# Nanobody variants against Bacillus subtilis YqeI

The target is the probable RNA-binding protein YqeI from Bacillus subtilis.

Target sequence: MLTGKQKRFLRSKAHHLTPIFQVGKGGVNDNMIKQIAEALEARELIKVSVLQNCEEDKNDVAEALVKGSRSQLVQTIGNTIVLYKESKENKQIELP

Starting nanobody, numbered sequentially along the chain: QVQLVESGGGLVQPGGSLRLSCAASGFKFHLYSMTWVRQAPGKGPEWIATIGFFGHSAYADSTKGRFTISRDNAKNTLYLQMTSLKPEDTALYYCARVRVFSADSDYYDYRGPGTQVTVSS

Co-folded model of the target and the binder:
Amino acid sequence: MLTGKQKRFLRSKAHHLTPIFQVGKGGVNDNMIKQIAEALEARELIKVSVLQNCEEDKNDVAEALVKGSRSQLVQTIGNTIVLYKESKENKQIELP
Amino acid sequence: QVQLVESGGGLVQPGGSLRLSCAASGFKFHLYSMTWVRQAPGKGPEWIATIGFFGHSAYADSTKGRFTISRDNAKNTLYLQMTSLKPEDTALYYCARVRVFSADSDYYDYRGPGTQVTVSS
Repeated sequence: MLTGKQKRFLRSKAHHLTPIFQVGKGGVNDNMIKQIAEALEARELIKVSVLQNCEEDKNDVAEALVKGSRSQLVQTIGNTIVLYKESKENKQIELP
Repeated sequence: QVQLVESGGGLVQPGGSLRLSCAASGFKFHLYSMTWVRQAPGKGPEWIATIGFFGHSAYADSTKGRFTISRDNAKNTLYLQMTSLKPEDTALYYCARVRVFSADSDYYDYRGPGTQVTVSS
């Protein structure tokens, strides 16, 4: 869905973002996915951190979040996951 | 500067209802999840409910079915509608801004001073 140029652009915009979600021992549940979907509609680009006490593999977490929120994966680096979804009502990020 | 100011507390009889408000200013309210917490005398804080950016909500078991969290992003206001109040609901109720959302434990960066709710006959 996202082109390579678009991913590079979004990674640049995400560099200074602070995570607003974290996944720890409780893992990913339906409530978190619904909260992420609402956060993406508000912010379009968010960071999620995966804590060291998380028993799930980071890539499985990223897959679950992308599928559940119907978003796009921009990056997984270290313990962070960057997600993007164009807002339906308040588009703010112009993709190249 | 971030400000959260609660109102709507008071003295009410068992079985009664109250509606709490939390007026937010100094930040883009619609970009944050929000929470209600209560603290009874001599006890630690108790999470009540959390609401997402556009209304998705979760509740503590102790208040589920009796309390409803809501928000009005146009008015920068968070609400807690309380019904079927019991003496054990007596506490200081305050709102808080969620910094990081988690299935395990949220982190809050700002809270209001709270509004007292007293349920007594």

All structures and binding effects here are computed predictions, presumably reasonable guesses, and none is measured.

## Round 1: H30R/F53M/F101L

In the starting nanobody, CDR1's H30 grazes target A42, CDR2's F53 rests on the target helix at E38, A39 and A42, and CDR3's F101 lies against target F21, M32 and Q35.

The result is a predicted gain, and this variant becomes the parent. M53 and L101 keep their backbone hydrogen bonds but stop packing against target E38 and M32, respectively, while R30 brushes target A42 and N90. Slimmer side chains may fit more comfortably, though no single mutation can be credited.

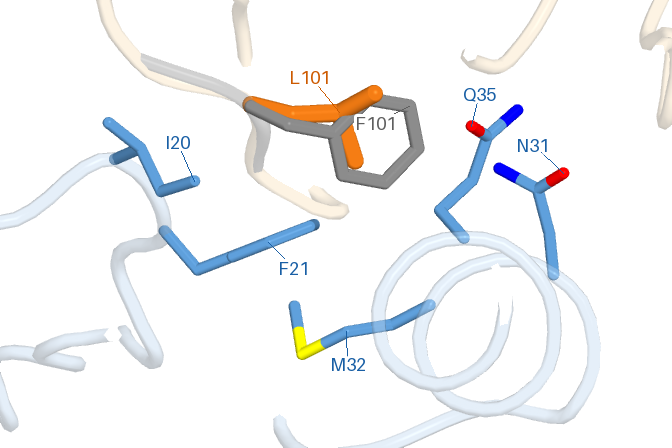
F101L near target I20, F21, N31, M32 and Q35, with the old side chain gray, the new one orange and target residues blue. In every panel, a dashed line is a polar contact in that particular model; the description keeps to bonds found in a majority of the models.

## Round 2: G52Y/F54Y/H56N

Within CDR2, G52 has a backbone hydrogen bond to target Q35, and F54 covers target E38, E41 and A42. H56 hydrogen-bonds to target N31 and leans on target K34 and Q35.

Computed binding goes down sharply, and the nanobody has no reliable placement. One possibility is that a tyrosine ring cannot fit where glycine approaches the helix.

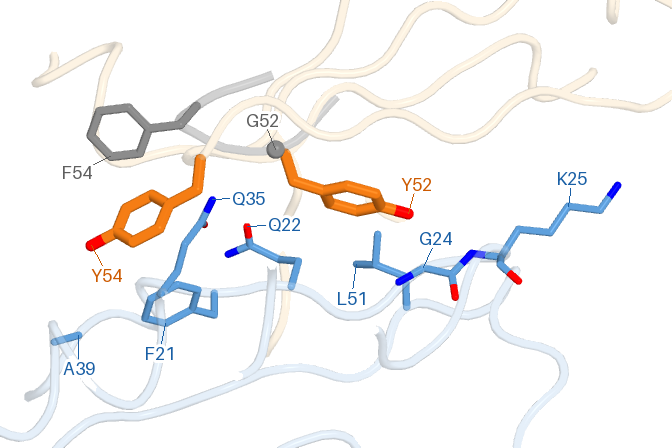
G52Y/F54Y with target F21, Q22, Q35 and A39, the parent superposed on the variant.

## Round 3: G55H/H56L/D104Q

G55 makes a backbone hydrogen bond to target E38, and H56 bonds to target N31. In CDR3, D104 bonds to the target backbone at K25 and G26.

This combination is expected to reduce affinity greatly. The pose is too uncertain to interpret, but replacing glycine could strain the CDR2 turn, and leucine cannot reproduce histidine's side-chain hydrogen bond.

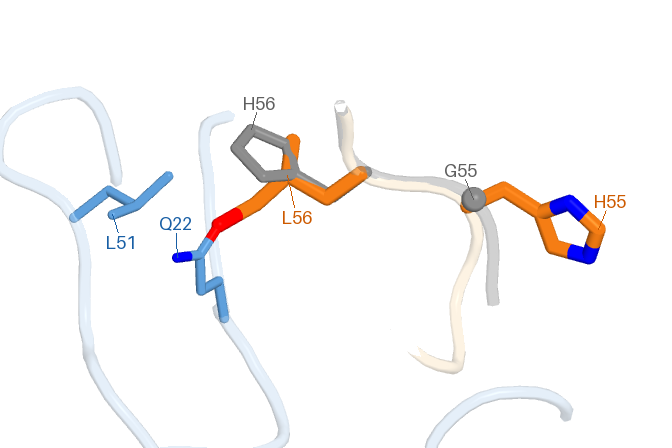
G55H/H56L with target Q22 and L51, the parent overlaid on the variant.

## Round 4: M53L/V100I/A103G

M53 sits against target A39 and A42. In CDR3, V100 contacts target I20, F21 and Q22, and A103 meets target G26.

A large predicted loss follows. L53 retains methionine's contacts, but I100 loses target I20, and G103 has no stable partner. The bonds from G52 to target Q35 and from D104 to target K25 also disappear, suggesting that both loops shift.

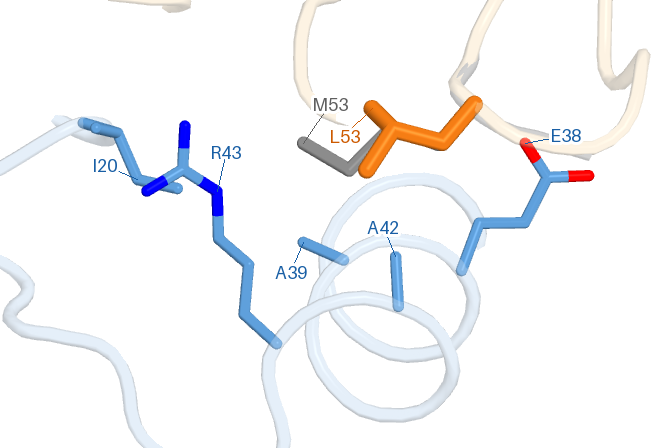
M53L among target I20, E38, A39, A42 and R43.

## Round 5: Y32Q/H56N/A103R

Y32 in CDR1 only skims target R43, H56 engages target N31, K34, Q35 and E38, and A103 touches target G26.

Predicted affinity falls steeply, with no trustworthy pose to explain it. Asparagine may cover the helix less well than histidine, or arginine may be too bulky at 103.

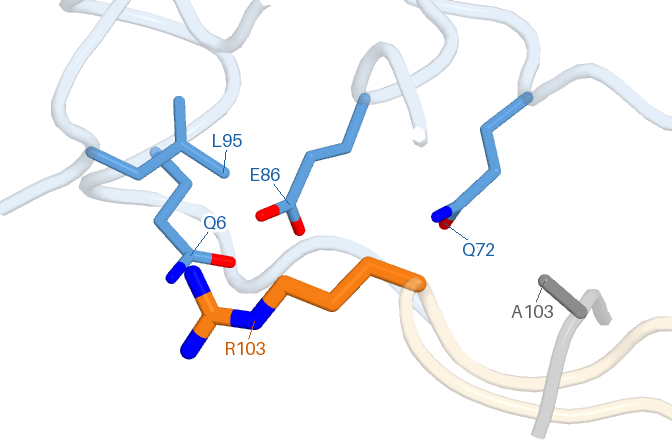
A103R with target Q6, Q72, E86 and L95, the parent superposed on the variant.

## Round 6: I51Q/F54Y/V100W

I51 in CDR2 has marginal contact with target Q35. F54 lies on the target helix, and V100 on target I20 through Q22.

The modelled complex is far weaker and its geometry uncertain. Tryptophan plausibly overfills valine's space, while a polar residue at 51 could unsettle the base of CDR2.

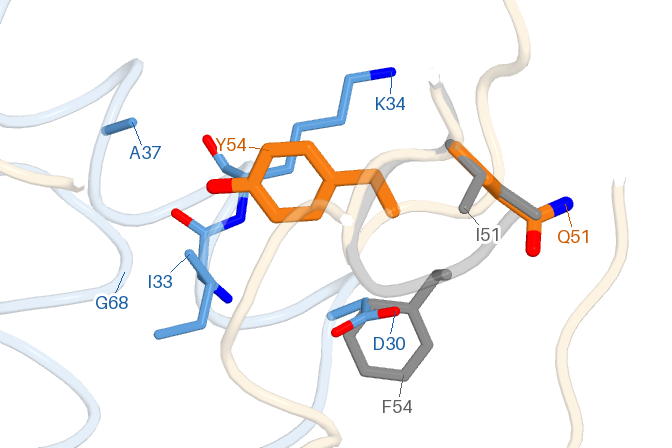
I51Q/F54Y with target D30, I33, K34, A37 and G68, the parent overlaid on the variant.

## Round 7: F54N/R99S/Y107L

F54 spans target E38, E41 and A42. In CDR3, R99 lightly touches target P19 and I20, and Y107 rests against target Q22.

Here the predicted loss is large, and no dependable binding mode emerges. All three side chains shrink, so lost packing surface is a reasonable suspect.

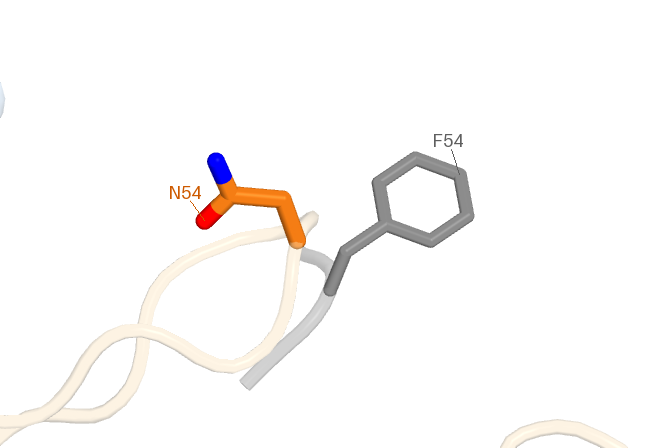
F54N, with the parent superposed on the variant.

## Round 8: H56F/V100I/Y107E

H56 supplies a hydrogen bond to target N31, V100 contacts target I20 through Q22, and Y107 also meets target Q22.

Computed binding drops substantially. F56 still lies along the helix, but its ring cannot hydrogen-bond to target N31. I100 again loses target I20, E107 scarcely reaches target Q22, and G52 loses its bond to target Q35. Any of these could contribute.

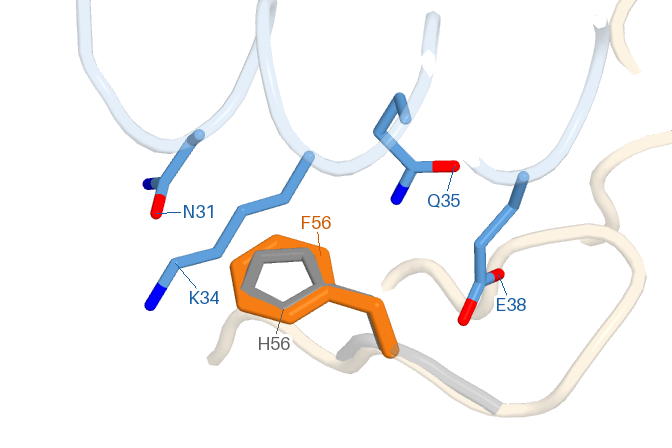
H56F beside target N31, K34, Q35 and E38.

## Round 9: F54L/H56Y/A103G

The parent is still the round 1 variant, with F54 on target E38, E41 and A42, H56 bonded to target N31, and A103 against target G26.

These mutations are expected to enhance affinity and are carried forward. Y56 keeps the bond to target N31 and extends its packing to target N31 and E38, while L54 releases target A42. G103 and D104 let go of target G26 and K25, so those contacts appear dispensable. Tyrosine's combination of ring and hydroxyl may drive the gain, but it is not tested alone.

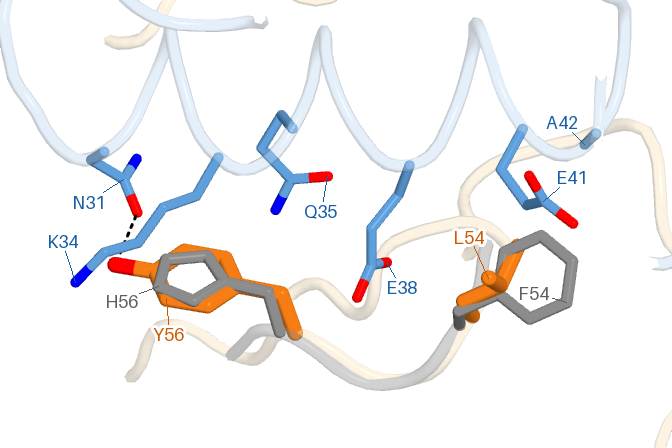
F54L/H56Y along target N31, K34, Q35, E38, E41 and A42.

## Round 10: Y56S/A58Q/V100I

Y56 covers the target helix from N31 to E38, nearby A58 just reaches target N31, and V100 sits on target I20 through Q22.

Computed binding is essentially unchanged, so the parent stays. S56 hydrogen-bonds to target Q35 and E38, and Q58 takes over the bond to target N31. R99 gains bonds to target T18 and the target backbone at P19. These additions may offset the missing ring and I100's lost contact with target I20.

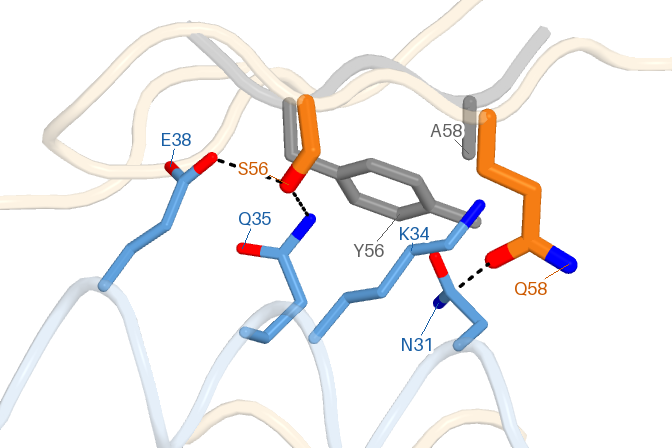
Y56S/A58Q near target N31, K34, Q35 and E38.

## Round 11: M53L/R99K/V100I

M53 contacts target A39 and A42, R99 brushes target P19 and I20, and V100 lies against target I20, F21 and Q22.

The outcome is a predicted loss. L53 and K99 keep their predecessors' partners, whereas I100 once more gives up target I20. Isoleucine's extra carbon may seat CDR3 less well, although branching at 53 could matter too.

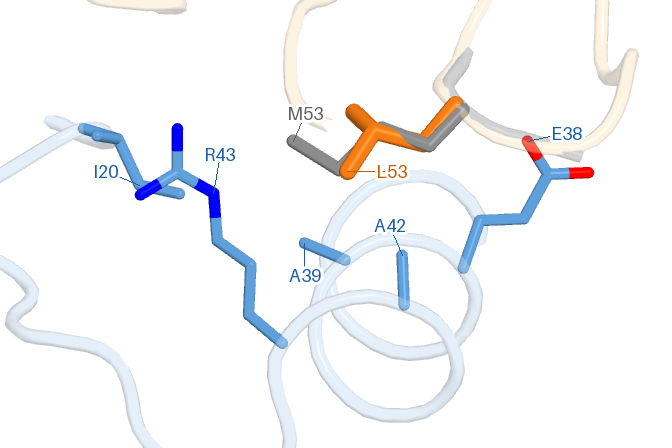
M53L beside target I20, E38, A39, A42 and R43.

## Round 12: G55N/Y56L/L101N

G55 and Y56 both form backbone hydrogen bonds with target E38. L101 pairs backbone to backbone with target I20 and Q22, its side chain against target F21 and Q35.

Affinity is expected to fall markedly, and the nanobody's position becomes unclear. Asparagine at 101 probably suits the ring of target F21 poorly, and the CDR2 changes echo round 3.

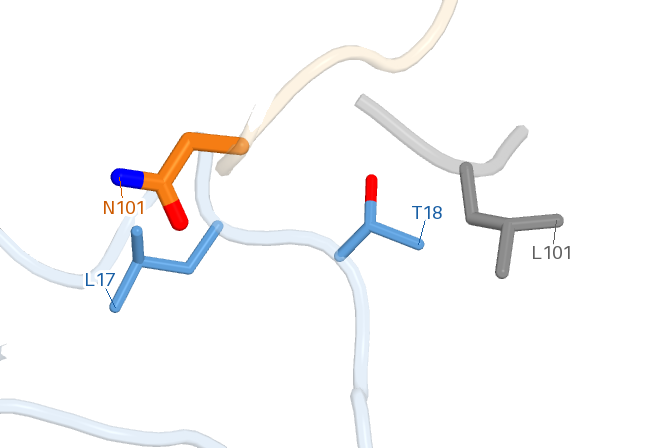
L101N with target L17 and T18, the parent overlaid on the variant.

## Round 13: S33L/Y56S/S57P

S33 in CDR1 grazes target Q35, Y56 lies across target N31, K34, Q35 and E38, and S57 has no persistent target contact.

Computed binding goes up slightly, making this the parent. L33 now packs against target F21 and Q35, possibly extending the nonpolar patch formed by L101. S56 touches target K34 and hydrogen-bonds to target E38. P57 also lacks a steady contact, so any benefit is presumably indirect, perhaps through a stiffer CDR2.

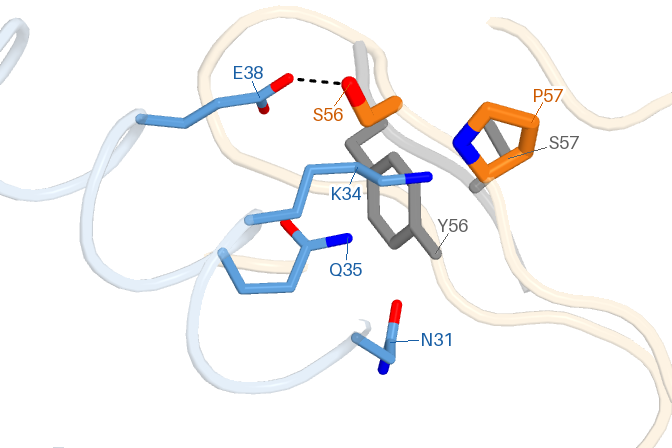
Y56S/S57P with target N31, K34, Q35 and E38.

## Round 14: L54F/A58E/L101Y

L54 rests on target E38 and E41, A58 skims target N31, and L101 contacts target F21 and Q35.

This set is expected to reduce affinity and is not kept. Packing actually expands: F54 reaches target A42, E58 target N31, and Y101 target M32. However, G52 loses its bond to target Q35. The rings may prop the interface apart, consistent with the predicted gains that accompany leucine in rounds 1 and 9.

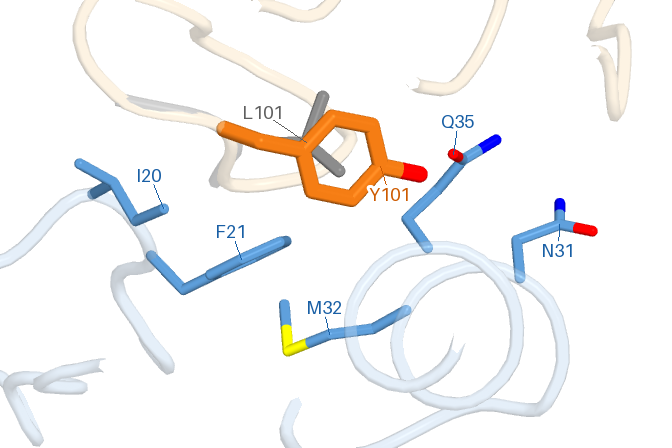
L101Y among target I20, F21, N31, M32 and Q35.

## The overall design and what YqeI favors

The round 13 variant ranks highest, with a large predicted gain over the start. It carries H30R/S33L/F53M/F54L/H56S/S57P/F101L/A103G.

Final sequence: QVQLVESGGGLVQPGGSLRLSCAASGFKFRLYLMTWVRQAPGKGPEWIATIGMLGSPAYADSTKGRFTISRDNAKNTLYLQMTSLKPEDTALYYCARVRVLSGDSDYYDYRGPGTQVTVSS

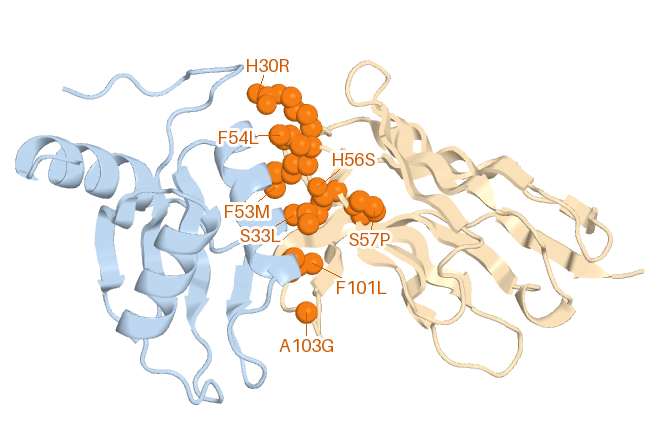
The whole final complex, target pale blue and nanobody pale orange, with side chains that differ from the start as orange spheres.

The predictions favor a binder that holds both the target helix from K34 to R43 and the target segment from I20 to Q22. Along the helix, binder residues 52 to 56 make backbone hydrogen bonds to target Q35 and E38. The favored pattern is glycine at 52 and 55, methionine at 53, leucine at 54, and a hydroxyl-bearing serine or tyrosine at 56. Binder R30 and L31 secure the helix end at target A42 and R43.

Around target F21, the predictions favor modest aliphatic side chains: binder L33, V100 and L101, the last also pairing with the target backbone. They argue against replacing either CDR2 glycine, enlarging V100, placing leucine or asparagine at 56, or putting aromatics or asparagine at 54 and 101. Every mutation comes with others, so each preference remains an inference.